Helical minibinder against a peptidase propeptide domain

The surface this binder covers is a patch of strand and loop on a peptidase propeptide domain from Pseudomonadota, where a broad aromatic side chain lies beside a proline, with charged residues of both signs close by. The binder is a minibinder of 87 residues that meets the patch with its first two helices.

Target sequence: MIDNDTALEIARKRAEENGWPFGEPVWIEYRPGWLGRSGRFEIETSAGMLGSKSLFEIDAATGQILSAAYIPR
Starting binder sequence: MSEEERKEYALKINAEMQKMANLIQELAKLDKKLAAKYYAKLRKYRKKWRRLWAGEDPDIDPEEFYEEVMAAVEEVRAELERAKAAQ

Structure prediction before any mutation:
Amino acid sequence: MIDNDTALEIARKRAEENGWPFGEPVWIEYRPGWLGRSGRFEIETSAGMLGSKSLFEIDAATGQILSAAYIPR
Amino acid sequence: MSEEERKEYALKINAEMQKMANLIQELAKLDKKLAAKYYAKLRKYRKKWRRLWAGEDPDIDPEEFYEEVMAAVEEVRAELERAKAAQ
Repeated sequence: MIDNDTALEIARKRAEENGWPFGEPVWIEYRPGWLGRSGRFEIETSAGMLGSKSLFEIDAATGQILSAAYIPR
Repeated sequence: MSEEERKEYALKINAEMQKMANLIQELAKLDKKLAAKYYAKLRKYRKKWRRLWAGEDPDIDPEEFYEEVMAAVEEVRAELERAKAAQ
């Protein structure tokens, strides 16, 4: 299982690839899996002053990005 | 309060909420039901924090909110220690 810092770096790189800001403050939360499945990291960053943000879900076992989105407001 | 002061408090509150999340994760290993209660509380704080960060709720007192989150962190810490002692 990857740690928080690894998950943050994966998300930061994806934001860079997409041209999304990866701004502070950054939120990261581990959500456990169910039925024997691995959990995921949920990452929320500040992308701007008006509450815009980048959001990521990362598989905690593999580091695969399960979802990534930029919410402009 | 200036926008800079509001943002500074918001950063401090975010750091405290991160501490709270980490403690709840440890508590969940020992007492899942109690951890779920605190996860629900944390989600409410996250919604309030987003309003504070965006400047969308002028009734939020950042210092009072910060103190409230600090108290919640200590509460979860105490519950975690109690759960460990019961092992």

At the centre of the patch is the target's Trp27, flanked by Pro25 in a loop and by Glu44 and Lys53 on strands. In the starting design, the binder's Leu11, Asn14, Trp49 and Trp53 rest on Pro25, while Met17, Gln18, Ala21, Leu42 and Arg46 surround Trp27. Arg46 and Arg50 both form salt bridges with Glu44. Gln18 also hydrogen-bonds to the backbone of Ile28, and Gln25 lies against Tyr30. The structures are model-generated and the binding effects are predictions scored from those modelled interfaces, not measurements. Each trial alters the template, meaning the best design so far.

1. What do E3S/R50K, one replacement in helix 1 and one in helix 2, do to the starting design? Together they are expected to reduce affinity, so the template stays as it is. Glu3 only grazes the target's Met49, whereas Arg50 pairs with Glu44 despite having the positively charged Lys53 nearby. The variant has no reliable modelled interface. Lysine keeps the charge but not arginine's broader charged group, which may matter here, though the trial cannot separate the two replacements.

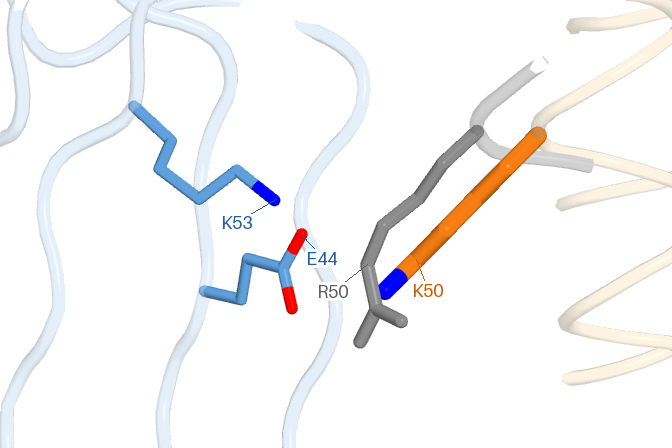
R50K in close-up, with the old side chain gray, the new one orange, and the target's Glu44 and Lys53 blue. Here and below, any dashes link polar atoms that lie close in one sampled model; the text counts only contacts that most of the models share.

2. What if histidine enters both helices, as N14H/R50H? The pair is expected to enhance affinity and becomes the new template. Asn14 touches only Pro25, while His14 reaches both Pro25 and Trp27. At position 50, a hydrogen bond to Glu44 takes the place of the salt bridge. The aromatic ring of His14 probably suits this proline and tryptophan better than a small amide does, but the two changes are not tested apart.

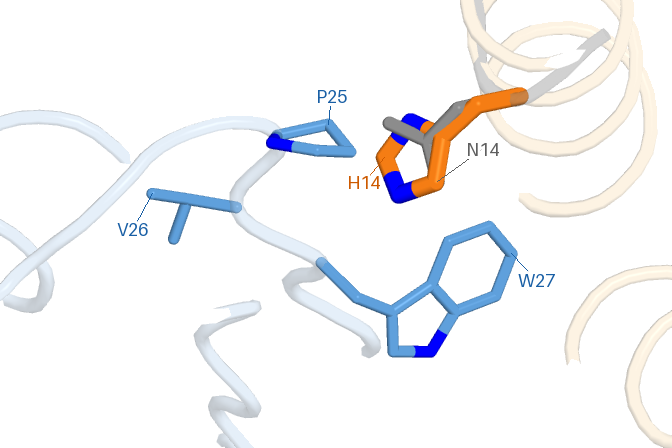
N14H in close-up, with the target's Pro25, Val26 and Trp27.

3. Can two hydrophobic side chains of helix 1 be exchanged for other hydrophobic ones, as L11V/M17F? This is expected to reduce affinity greatly, and the template is kept. Leu11 rests on the target's Pro25 and Met17 on its Trp27; with both replaced, the model gives no trustworthy placement. Valine is shorter than leucine and phenylalanine stiffer than methionine, so the fit may suffer at either position or both.

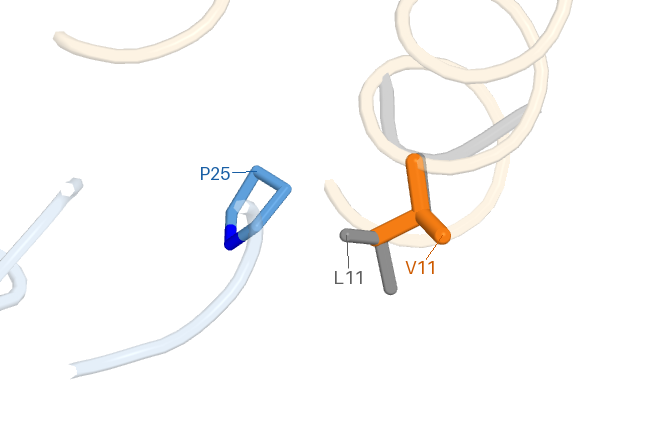
L11V in close-up, laid onto the earlier design's pose, with the target's Pro25.

4. Does R46K, a replacement in helix 2 that keeps the positive charge, change anything? It is expected to reduce affinity, and the template is unchanged. Lys46 still lies against Trp27 and still forms a salt bridge with Glu44, so the contacts alone do not explain the loss. One possible reason is that arginine's flat, wider charged group suits a site that is both aromatic and acidic.

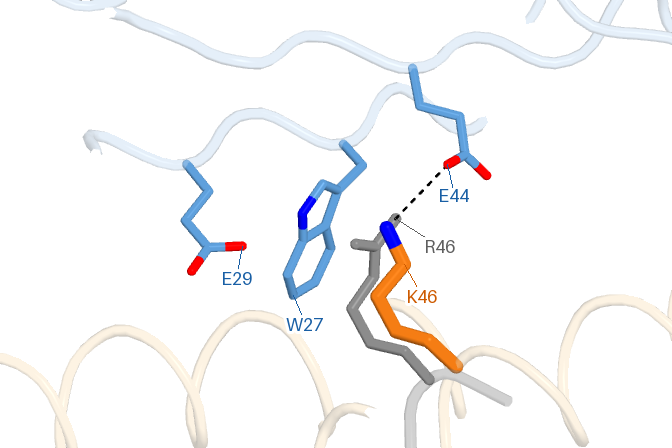
R46K in close-up, with the target's Trp27, Glu29 and Glu44.

5. How does helix 1 respond to the triple replacement L11I/M17R/Q18A? The set is expected to reduce affinity by a large margin, and it is not carried forward. Before the change, Leu11 covers Pro25, Met17 covers Trp27, and Gln18 touches Trp27 while hydrogen-bonding to the backbone of Ile28. No dependable interface is modelled afterwards. Alanine cannot make that side-chain hydrogen bond, and arginine brings a charge to a hydrophobic contact; either could contribute, and the trial does not say which dominates.

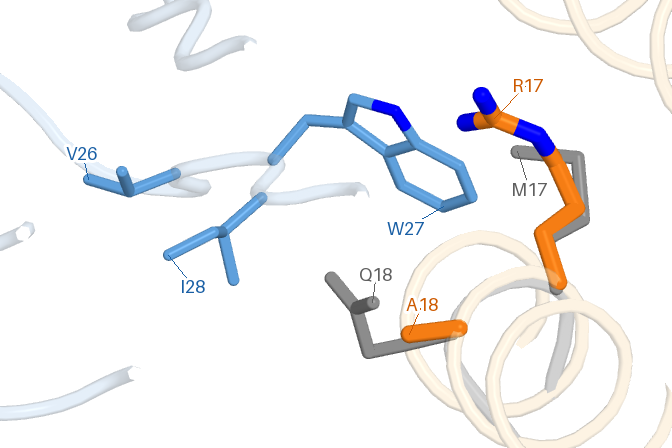
Q18A and M17R in close-up, laid onto the earlier design's pose, with the target's Val26, Trp27 and Ile28.

6. What follows from M17I/R46Q, which alters one residue on each helix beside Trp27? A large reduction in affinity is expected, and the template stands. Met17 and Arg46 both touch Trp27, and Arg46 also pairs with Glu44. The variant's placement is too uncertain to read. Glutamine has no charge with which to form a salt bridge, a likely part of the loss, although the new isoleucine may share in it.

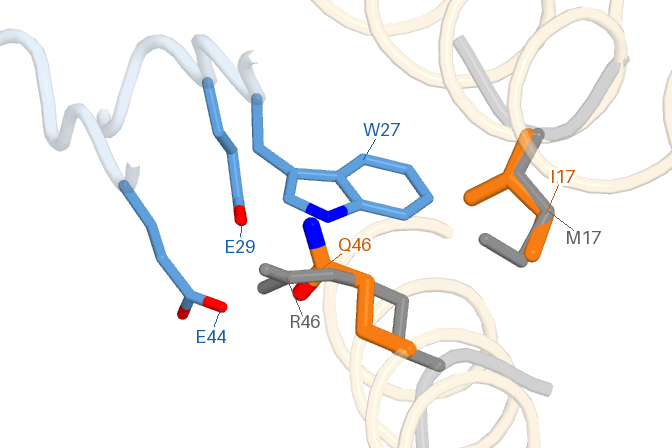
R46Q and M17I in close-up, with the target's Trp27, Glu29 and Glu44.

7. Is there room for a larger side chain near the start of helix 1, as in L11F? Affinity is expected to stay about the same, so the template does not change. Leu11 touches Pro25; Phe11 keeps that contact and adds one with the target's Glu24. The extra contact brings no predicted gain, perhaps because an acidic residue offers little to a hydrophobic ring.

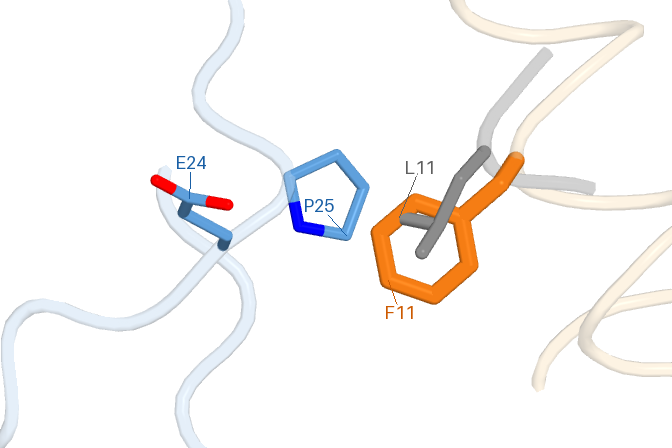
L11F in close-up, with the target's Glu24 and Pro25.

8. What happens when M17V/Q18W/W53Y reshapes both helices at once? The combination is expected to reduce affinity greatly and is set aside. Met17 and Gln18 meet Trp27, Gln18 also hydrogen-bonds to the backbone of Ile28, and Trp53 rests on Pro25 and Ser46. None of these contacts can be read with confidence in the variant. Three changes in side-chain size in a closely fitted region may be too many, but no single one can be blamed.

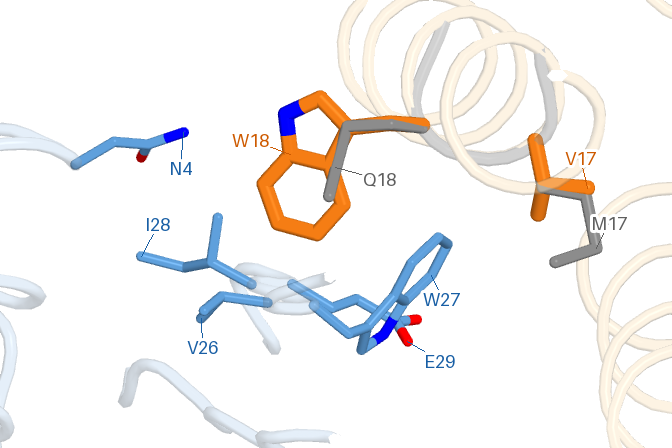
Q18W and M17V in close-up, laid onto the earlier design's pose, with the target's Asn4, Val26, Trp27, Ile28 and Glu29.

9. What does K7A/A21T/H50R do, with two replacements in helix 1 and one in helix 2? It is expected to enhance affinity, and all three changes enter the template. Ala7 sits against Met49, which Lys7 hardly meets. Thr21 keeps the contact with Trp27 and adds a hydrogen bond to Glu29. Arg50 restores the salt bridge with Glu44, again near Lys53, and the unchanged Arg46 gains one with Glu29. Better pairing with the target's acidic residues is a plausible cause, but the credit cannot be divided.

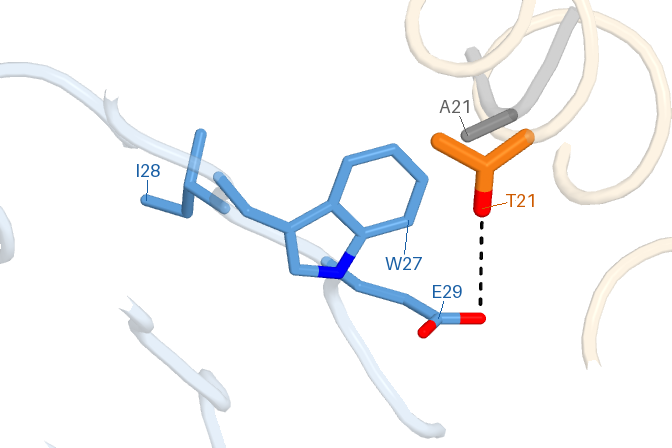
A21T in close-up, with the target's Trp27, Ile28 and Glu29.

10. Can helix 1 become more hydrophobic through H14F/Q25M? The pair is expected to reduce affinity by a large margin, and the template remains. His14 lies against Pro25, Val26 and Trp27, while Gln25 touches Tyr30 and hydrogen-bonds to its backbone. The variant yields no reliable interface. Methionine cannot replace the hydrogen bond of the glutamine side chain, which may account for some of the loss; the share due to Phe14 is unknown.

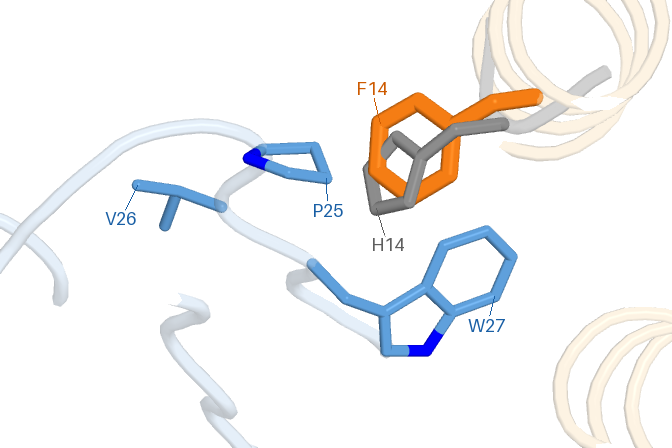
H14F in close-up, with the target's Pro25, Val26 and Trp27.

11. At position 21 in helix 1, what does T21V do? This single replacement is expected to enhance affinity, and valine joins the template. Thr21 touches Trp27 and hydrogen-bonds to Glu29. Val21 gives up the hydrogen bond but still lies against both residues. Beside a large aromatic side chain, a fully hydrophobic residue of similar size may be worth more than that one polar contact.

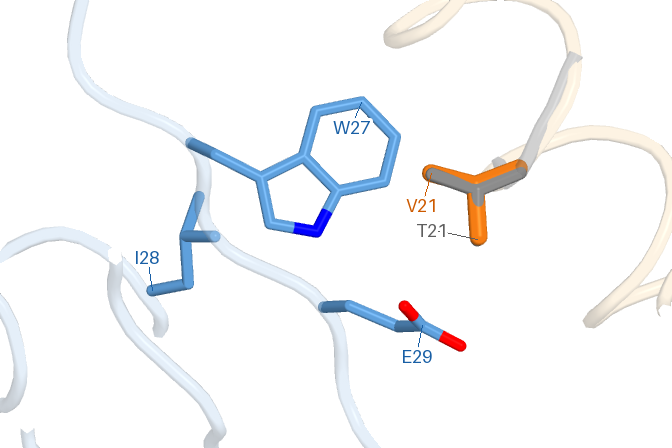
T21V in close-up, with the target's Trp27, Ile28 and Glu29.

12. Does L11F behave differently in this newer template when joined by E63K in helix 3? Affinity is again expected to be about the same, and the template is retained. Phe11 once more touches Glu24 as well as Pro25. Position 63 has no lasting contact with the target before or after, which fits the lack of a clear effect.

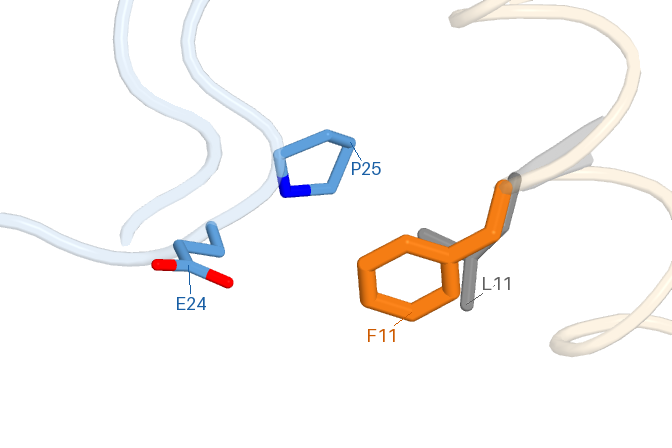
L11F in close-up, with the target's Glu24 and Pro25.

13. What if the binder gains negative charge through E3Q/R6E/R46E? A large reduction in affinity is expected, and the template is not altered. Glu3 and Arg6 have no lasting contact with the target, but Arg46 touches Trp27 and forms salt bridges with Glu29 and Glu44. No trustworthy interface is modelled for the variant. Glu46 would put a negative charge where the target is already acidic, the likeliest source of the loss, though the three changes are tested only together.

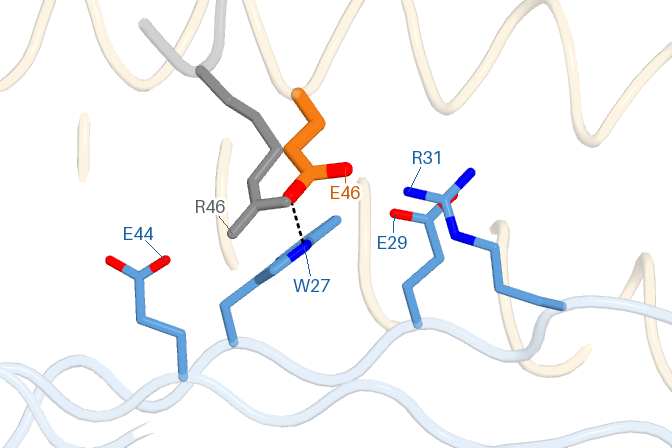
R46E in close-up, with the target's Trp27, Glu29, Arg31 and Glu44.

14. What do A7K/K47A do, one in each of the first two helices? The pair is expected to enhance affinity and is carried forward, returning position 7 to its original lysine. Neither position holds a lasting contact with the target before or after. The visible gain is elsewhere: the binder's Trp53 now hydrogen-bonds to the backbone of the target's Ala47. How the replacements lead to this is not clear from the contacts.

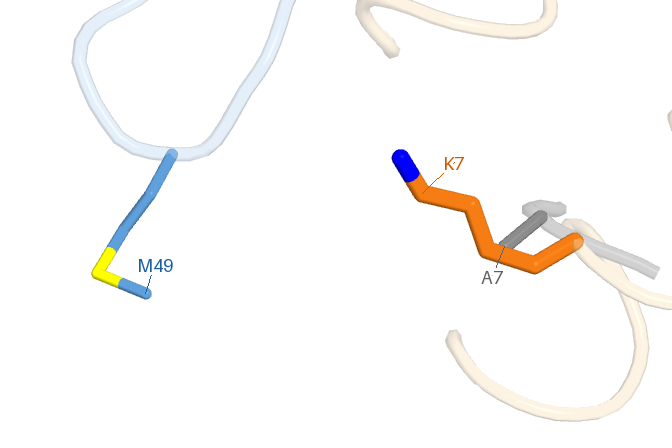
A7K in close-up, with the target's Met49.

15. Can position 21 carry a charge, as in V21E? The replacement is expected to reduce affinity greatly, and Val21 stays in the template. Val21 lies against Trp27 and Glu29, and the variant has no dependable placement. A negative charge introduced beside the target's Glu29 probably causes repulsion and gives up a hydrophobic contact with Trp27.

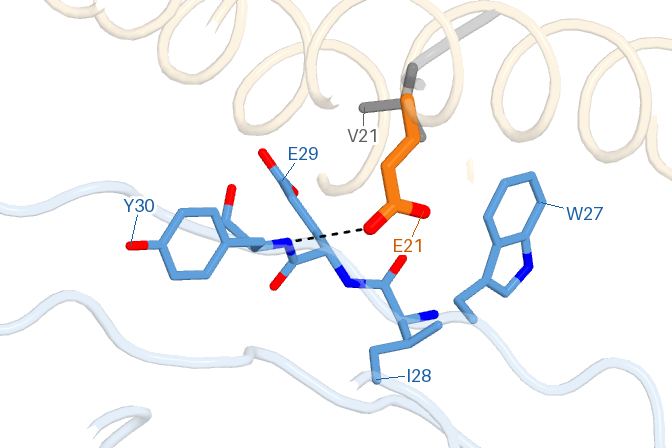
V21E in close-up, with the target's Trp27, Ile28, Glu29 and Tyr30.

16. Could another aromatic side chain serve against Trp27, as in R46W on helix 2? It is expected to reduce affinity by a large margin, and Arg46 is kept. Arg46 both covers Trp27 and forms a salt bridge with Glu44; the variant's interface cannot be modelled with confidence. Tryptophan is aromatic but uncharged, so it cannot supply that salt bridge.

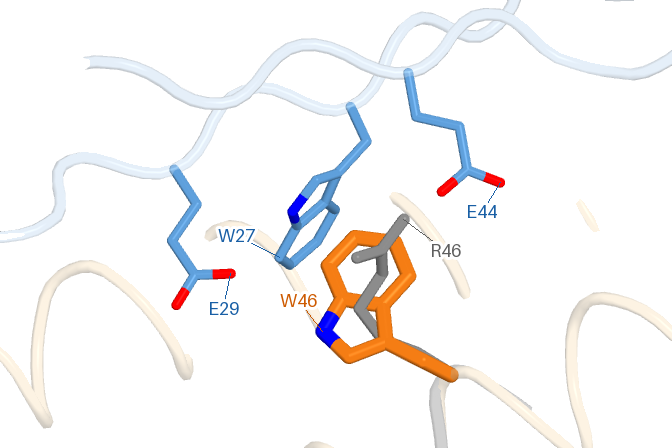
R46W in close-up, laid onto the earlier design's pose, with the target's Trp27, Glu29 and Glu44.

The best design overall is the template left by A7K/K47A. It differs from the starting design by N14H, A21V and K47A, and its predicted affinity is far better.

Final binder sequence: MSEEERKEYALKIHAEMQKMVNLIQELAKLDKKLAAKYYAKLRKYRAKWRRLWAGEDPDIDPEEFYEEVMAAVEEVRAELERAKAAQ

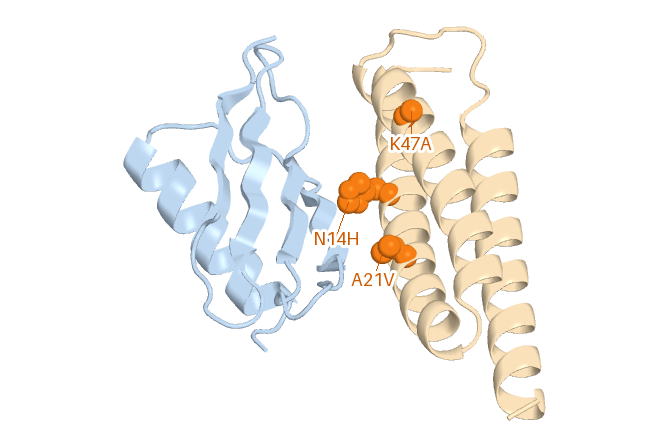
The whole final complex, with the target pale blue, the binder pale orange, and the side chains that differ from the start shown as orange spheres.

What does this target want from a binder? The predictions favor a hydrophobic cover over Trp27 and Pro25, edged with positive charge facing Glu44. Position 46 gives the clearest lesson: arginine is best, lysine alone costs affinity, and tryptophan alone costs much more; glutamine and glutamate also fare badly, though in combinations. Position 21 wants a compact hydrophobic side chain. Valine beats threonine directly, and glutamate is strongly disfavored.

Position 11 accepts leucine or phenylalanine about equally, while valine and isoleucine appear only in combinations that fail. Methionine at 17 is best kept, since every set that replaces it is predicted to be far worse, but it is never tested alone. The same caution applies to glutamine at 18 and 25, whose side chains hydrogen-bond to the target's backbone, and to tryptophan at 53. Histidine at 14 arrives in a favorable pair, and its replacement by phenylalanine falls in an unfavorable one. Position 50 is less settled: arginine and histidine both occur in improved designs, and lysine only in a weaker pair. Above all, avoid negative charge near Glu29 and Glu44, and avoid trading away several central contacts at once.